# Editing a nanobody against DnaK

The target is the molecular chaperone DnaK from Pelagibaculum spongiae.

Target sequence: MLGIRYKKLRWWLQIMASNQLIQDTLDSLREQLQAELVQGNDSAAAVELDQNKVGRLSRMDAMQQQAMQQARLRSIQKRLSDIHRAEEALQHDEYGLCEECGEAISKQRMQVRPESVLCIGCAEKMEH

Starting nanobody: QVQLVETGGGLVQPGGSLKLSCAASGSTSILVAMGWYRQAPGKQRELVATMLVRDRIISEDSVKGRFTISRDNAKNTVYLQMNSLKPEDTAVYYCNARPLLSEGDGYWGQGTQVTVSS

Here is the predicted structure of the unmutated complex.
């Protein structure tokens, strides 16, 4: 049983629990993406090896499949990199702030992509 | 916006079992907690069991050993297996889901009645 300082201790535990939930969410996403990355690398390598055995039209289909798989792998790798940046932000009490402009990233964006480090406006600028 | 649909309530005899189901839909938001609260007539709503990310579980002492919470992440669904039911377990059971960074309690279902009676 806790004494008169119980409310102050609960406030501290509440803050730590919130940061722990964010970190746990990032950990869960990293594990999911790492598993997807391993599976995708095996598929991309297998497609690359078969090009000499097929005709021109079948070869074009295989190259299209390889290009789509490589784009998916690049997306996964970018998300893994963003997780690392979001974890650094969390450690410095900057989680949820845009790395470029310093403004708050919308809660809706963070709730969908917890690894987000740029607001929508800055993210669109970077895509140019 | 998240919509929660509870199923599995009903009338059972003491000692019986029920399994509650709650499916979340309508948003791609990451839910960091999903679980169950209950409210008996004339009483305040109370936590029964909730599951946090990475399968951490918080449950009320009176249901430990009798109720088991589980989830299917592919379906965004949480389950409450209720065994050895007692008349004291009679209540409306509400599903609750909390998004990441939520300031309040998050989202609530409409509730499902569980009645334990002879």
């Amino acid at each position: 049983m806790l004494g008169i300082r119980y409310k102050k201790l609960r406030w501290w535990l509440q803050i730590m629990a919130s940061n722990q939930l964010i970190q746990d969410t990032l950990d869960s996403l990293r594990e999911q993406l790492q598993a997807e990355l391993v599976q995708g690398n095996d598929s991309a390598a297998a497609v690359e090896l078969d090009q000499n055995k097929v005709g021109r039209l079948s070869r074009m289909d295989a190259m299209q499949q390889q290009a789509m798989q490589q784009a998916r792998l690049r997306s996964i790798q970018k998300r893994l990199s963003d997780i690392h940046r979001a974890e650094e932000a969390l450690q410095h009490d900057e989680y949820g702030l845009c790395e470029e402009c310093g403004e708050a990233i919308s809660k809706q964006r963070m709730q969908v992509r917890p690894e987000s480090v740029l607001c929508i406006g800055c993210a669109e600028k970077m895509e140019h | 916006q998240v919509q929660l649909v509870e199923t599995g309530g009903g009338l059972v005899q003491p000692g019986g079992s029920l399994k509650l189901s709650c499916a979340a839909s309508g948003s791609t938001s990451i839910l960091v907690a999903m679980g169950w609260y209950r409210q008996a007539p004339g009483k305040q709503r109370e936590l029964v069991a909730t599951m946090l990310v990475r399968d951490r579980i918080i449950s009320e002492d009176s249901v430990k050993g009798r109720f088991t919470i589980s989830r299917d992440n592919a379906k965004n669904t949480v389950y409450l297996q209720m065994n050895s039911l007692k008349p004291e377990d009679t209540a409306v059971y509400y599903c609750n889901a909390r998004p990441l960074l939520s300031e309040g309690d998050g989202y609530w279902g409409q509730g499902t009645q569980v009645t334990v009676s002879s």

Every structure and binding outcome here is predicted from models of the complex, and none is measured.

## CDR2 and CDR3 on the target's helices

Does R54Y+L101I (numbered sequentially along the chain) give the target a stronger predicted partner than the starting nanobody? No, a weaker one. In CDR2, R54 lies against target D24 and D27 and forms a salt bridge with target E31. In CDR3, L101 nestles against target I22, Y95 and M110. The variant has no reliable pose, so neither the lost charge nor the reshaped side chain can be singled out.

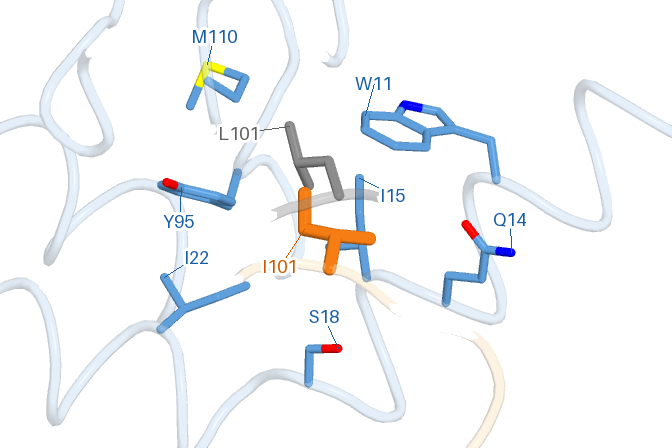
L101I near target I22, Y95 and M110, with the old side chain gray, the new one orange and target residues blue. In every panel, a dashed line is a polar contact in that particular model; the text goes by what most predictions agree on, which may be fewer bonds.

Is predicted binding worse or better with R54K+L100P? Much worse. Binder L100 touches target I22 and hydrogen-bonds through its backbone to target Q111. Lysine keeps the charge at 54, whereas proline constrains the backbone, making L100P the likelier cause, though the model cannot place this variant confidently.

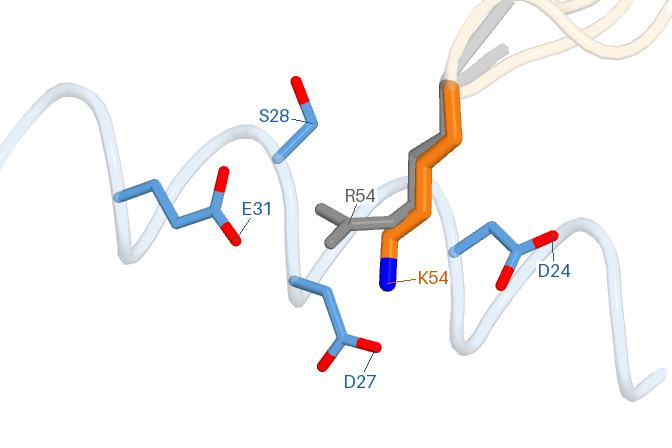
R54K laid onto the parent's pose, beside target D24, D27 and E31.

Does R54K+S102D weaken binding? No, it is predicted to strengthen it, and this becomes the parent sequence. K54 keeps arginine's acidic partners, and CDR3 position 102 still only grazes target Q111. Elsewhere, binder A33, T50 and L52 gain contact with target W12, while some packing on target T25 and K107 is lost. The benefit may come from this resettling.

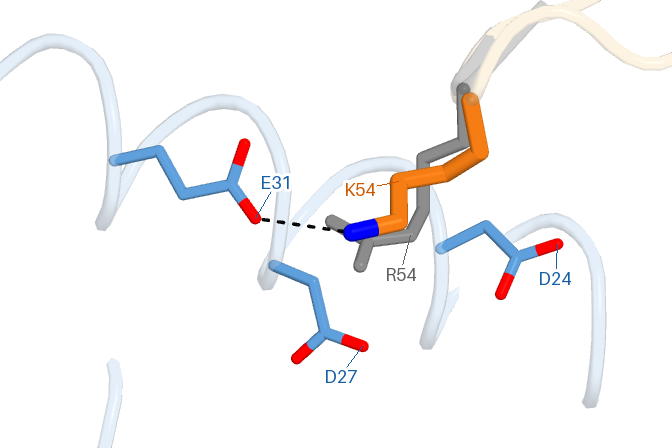
R54K with target D24, D27 and E31, the old binder laid onto the new pose.

Does L52Y+K54H make a stronger partner than the parent sequence? No, a far weaker one is predicted, with no dependable pose. Tyrosine may be too bulky where L52 meets target W12, and mostly neutral histidine would be a poor substitute in the salt bridge to target E31.

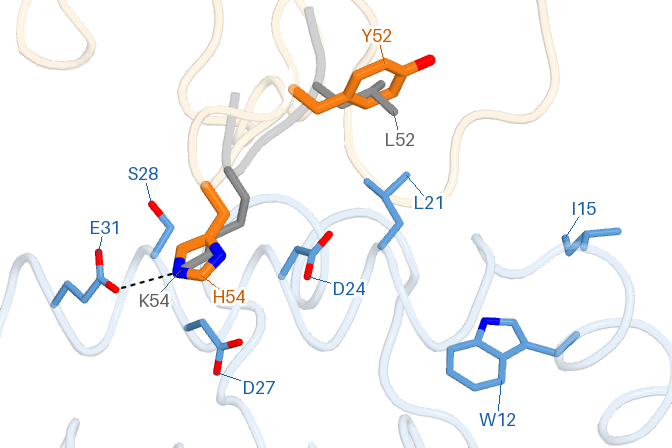
L52Y+K54H near target W12, D24, D27 and E31.

## Around target Q111 and V112

Is modelled binding worse or better with T28S+D105N? Neither; it is about the same, and the parent sequence stays. In CDR1, S28 sits more closely against target V112, while in CDR3, N105 gives up a faint contact with target L2 and L101 leaves target K107. These changes may be minor or may cancel.

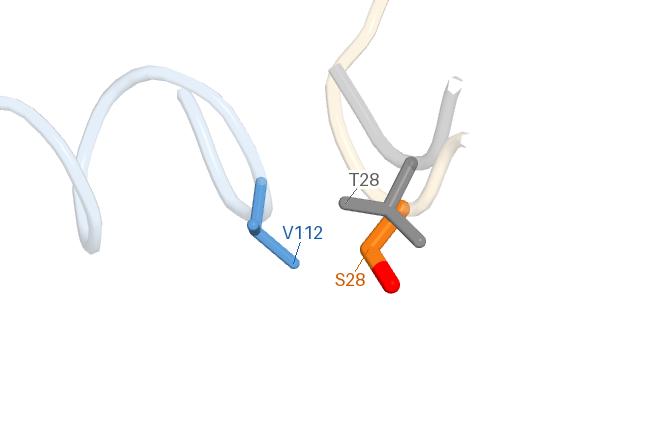
T28S beside target V112.

Does T28G+D102P weaken binding? No, predicted binding looks unaffected, and the edits are not kept. Both positions only brush the target, before and after. Binder K54 trades its salt bridge with target E31 for bridges to target D24 and D27, L101 gains a backbone hydrogen bond to target Q111, and I58 loses target W11, plausibly an even exchange.

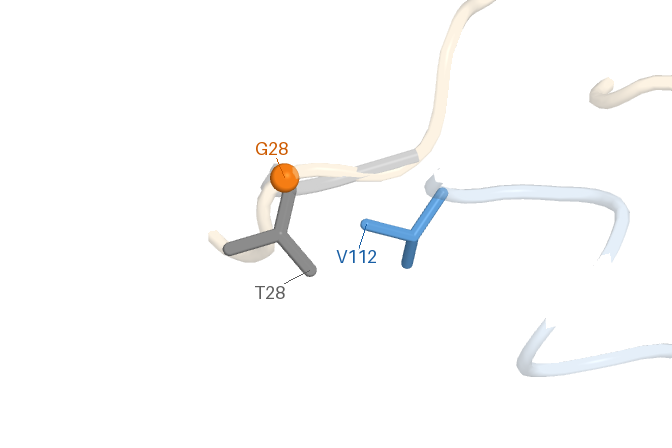
T28G beside target V112.

Does I58V+L100S give the target a stronger partner? No, a much weaker one in the model. Both edits shrink hydrophobic side chains: I58 in CDR2 rests on target W11, and L100 on target I22. Losing that nonpolar surface is a likely cause, although there is no trustworthy pose to confirm it.

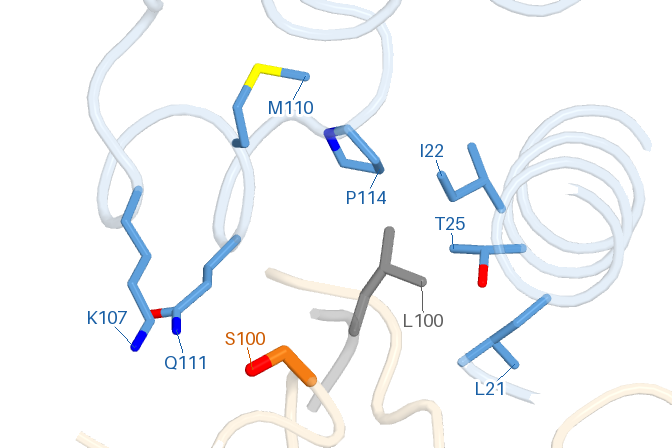
L100S among target L21, I22 and Q111.

Is predicted binding worse or better with S29V? Better, and the edit joins the parent sequence. In CDR1, S29 lies against target Q111, whereas V29 only skims target Q111 and V112, and binder A33 loses contact with target W12. The contacts do not explain the gain.

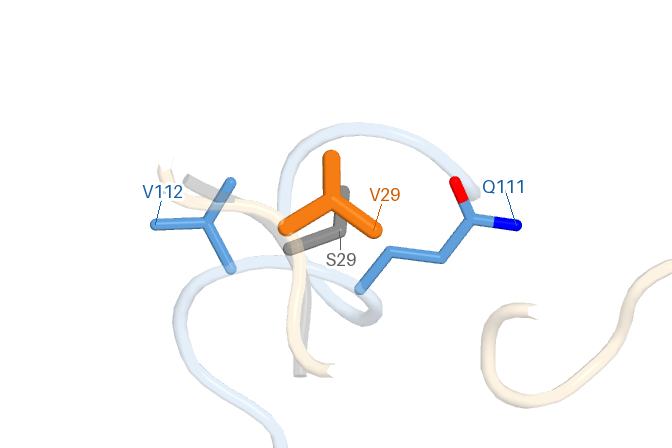
S29V beside target Q111 and V112.

## CDR2 and the polar stretch of CDR3

Does V53A+G104L weaken predicted binding? Yes, greatly. A53 still touches target D24, and position 104 has no lasting contact as either residue. Binder V29 even gains contact with target Q111, and R56 a salt bridge to target D24. The contacts leave the loss unexplained; perhaps CDR3 needs glycine's flexibility, or CDR2 valine's bulk.

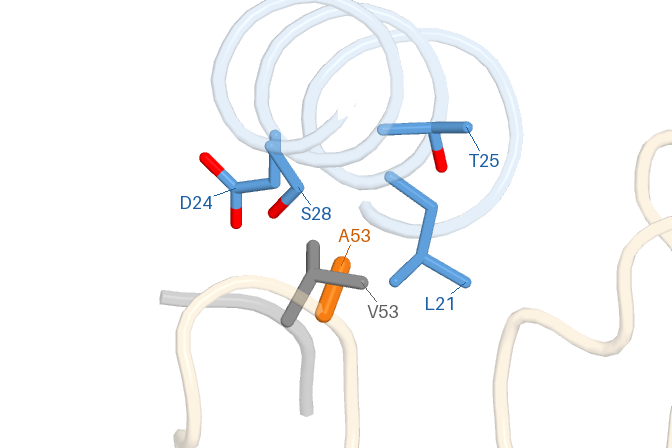
V53A near target L21, D24 and T25.

Is L52P+E103K a stronger partner for the target? No, it is predicted to be far weaker, and its placement is uncertain. E103 forms a salt bridge with target K107, so lysine would bring like charges together. L52 now only grazes target I15 and M16, but proline could also distort CDR2.

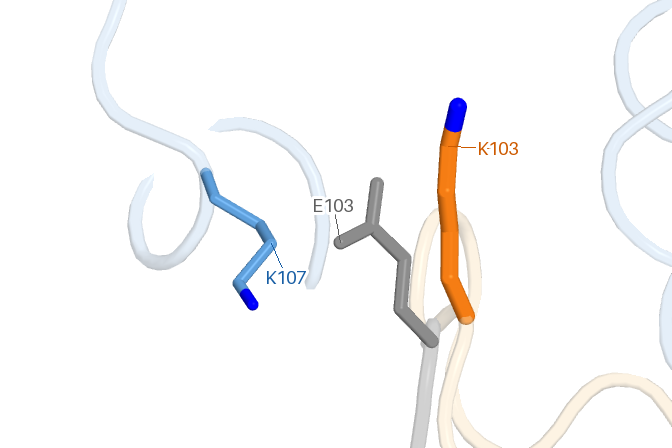
E103K beside target K107.

Is computed binding worse or better with D102N+D105N? Worse. Position 102 still brushes target Q111, position 105 loses a slight contact with target M1, and V29 settles against target Q111. None of this clearly accounts for the drop. Each aspartate was replaced in an earlier variant without net harm, so removing both charges together may matter.

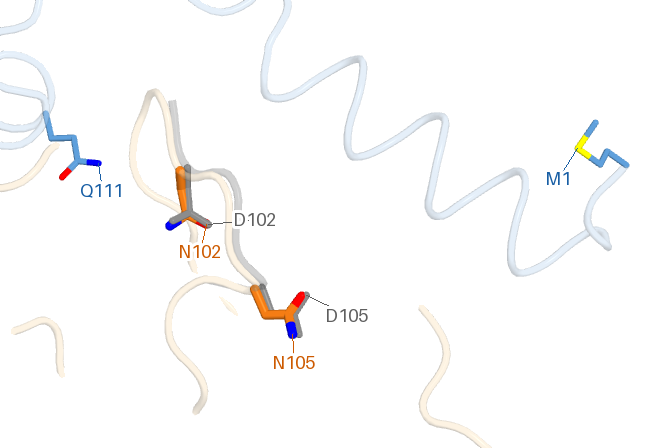
D102N+D105N with target M1 and Q111.

## CDR3 and the target's N-terminal segment

Does T28P+R98A weaken binding? No, the model has it strengthening, and both edits carry forward. P28 fits against target V112, although serine did so without a net gain. In CDR3, R98 leans on target M16, while A98 barely reaches target R10. Binder framework residues Y37 and W108 gain contact with target L9 and V29 with target Q111, as binder E46 loses its salt bridge to target R5. Removing a large cation may suit this basic, partly hydrophobic segment, but neither edit is tested alone.

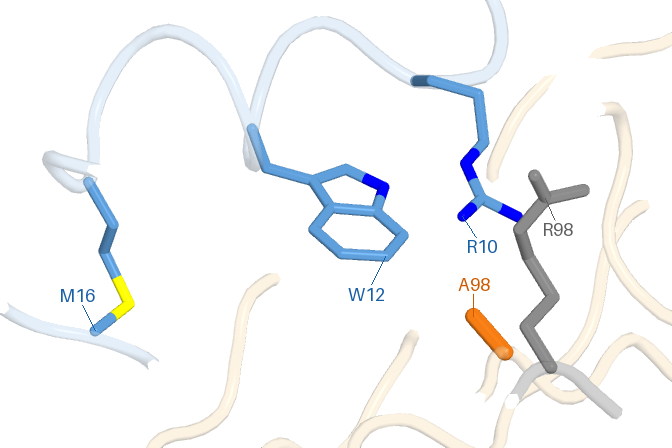
R98A near target R10, W12 and M16.

Does D102E+D105F give the target a stronger partner than the parent sequence? Yes, a stronger one is predicted, and it becomes the new parent. D102's salt bridge to target R10 gives way to E102's light contacts with target M16 and Q111. D105 touches target Y6 and makes a backbone hydrogen bond to target R10, whereas F105 lies against target I4, L9 and W12. An aromatic ring suits that greasy patch and may outweigh the losses, which include Y37's contacts with target L9 and W12 and L101's with target I22. Still, the two edits share the credit.

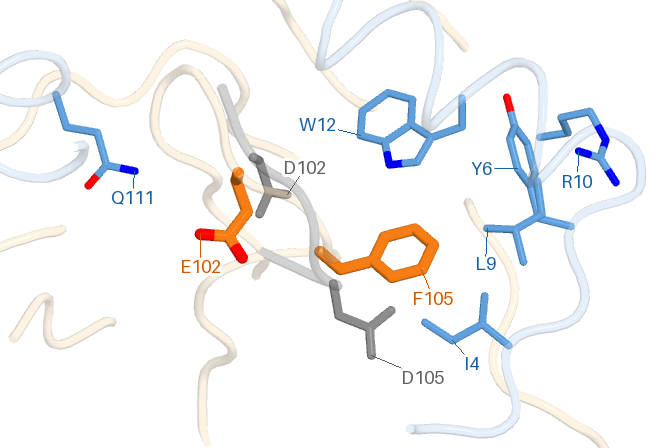
D102E+D105F with target I4, L9, R10, W12 and Q111.

## Around target L21, I22 and M110

Is predicted binding worse or better with L101P? Far worse. L101 rests against target K107 and M110, and the variant finds no convincing pose. Proline probably removes that packing and bends the loop next to L100's hydrogen bond.

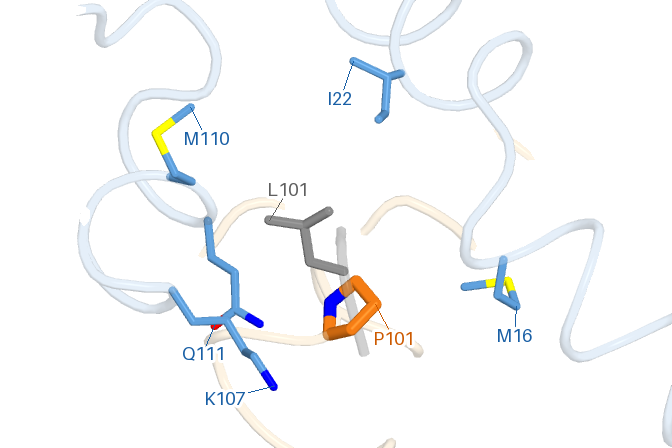
L101P laid onto the parent's pose, near target K107, M110 and Q111.

Does V53Y+L100I weaken modelled binding? Yes, severely, leaving the pose unresolved. Tyrosine may crowd target D24, which V53 touches. Isoleucine branches closer to the backbone than leucine and may fit poorly where L100 meets target L21, I22 and Q111. Either edit could be responsible.

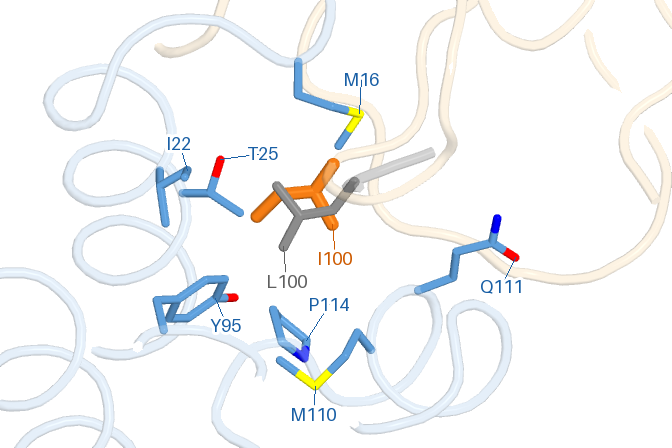
L100I among target I22, T25, M110 and Q111.

Does V32H make the nanobody a stronger partner? No, a far weaker one by prediction. V32 in CDR1 tucks against target L21 and T25. A larger, more polar histidine probably does not suit that spot, though no reliable pose shows where it goes.

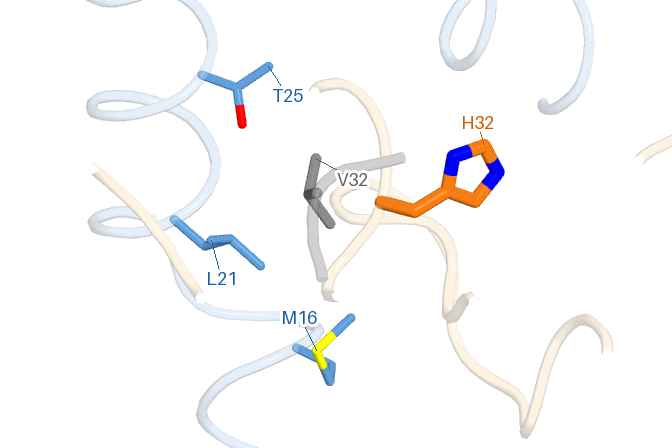
V32H laid onto the parent's pose, near target M16, L21 and T25.

## The interface as a whole

The best design carries T28P+S29V+R54K+R98A+S102E+D105F and is predicted to bind far better than the start, with a confidently modelled interface.

Its sequence: QVQLVETGGGLVQPGGSLKLSCAASGSPVILVAMGWYRQAPGKQRELVATMLVKDRIISEDSVKGRFTISRDNAKNTVYLQMNSLKPEDTAVYYCNAAPLLEEGFGYWGQGTQVTVSS

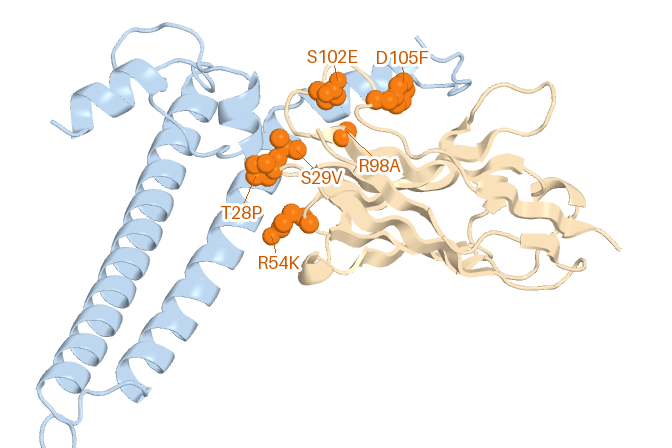
The final complex, with the target pale blue, the binder pale orange and side chains that differ from the start as orange spheres.

The predictions favor aliphatic side chains on the target's helices: a small valine at binder 32 against target L21 and T25, leucine at 100 against target L21 and I22, and leucine at 101 against target K107 and M110. The backbones of binder I30 and L100 hydrogen-bond to target Q111, and complementary charges pair binder K54 with target E31 and binder E103 with target K107.

They also favor hydrophobic cover for the target's N-terminal segment, from binder A33, I58, F105 and W108, alongside a small residue at 98. Valine at 29 is the only gain shown in isolation. Avoid proline at 101 and histidine at 32. On the less direct evidence of paired edits, also avoid replacing binder L52, V53, L100 or G104, removing the positive charge at 54, or reversing the charge at 103.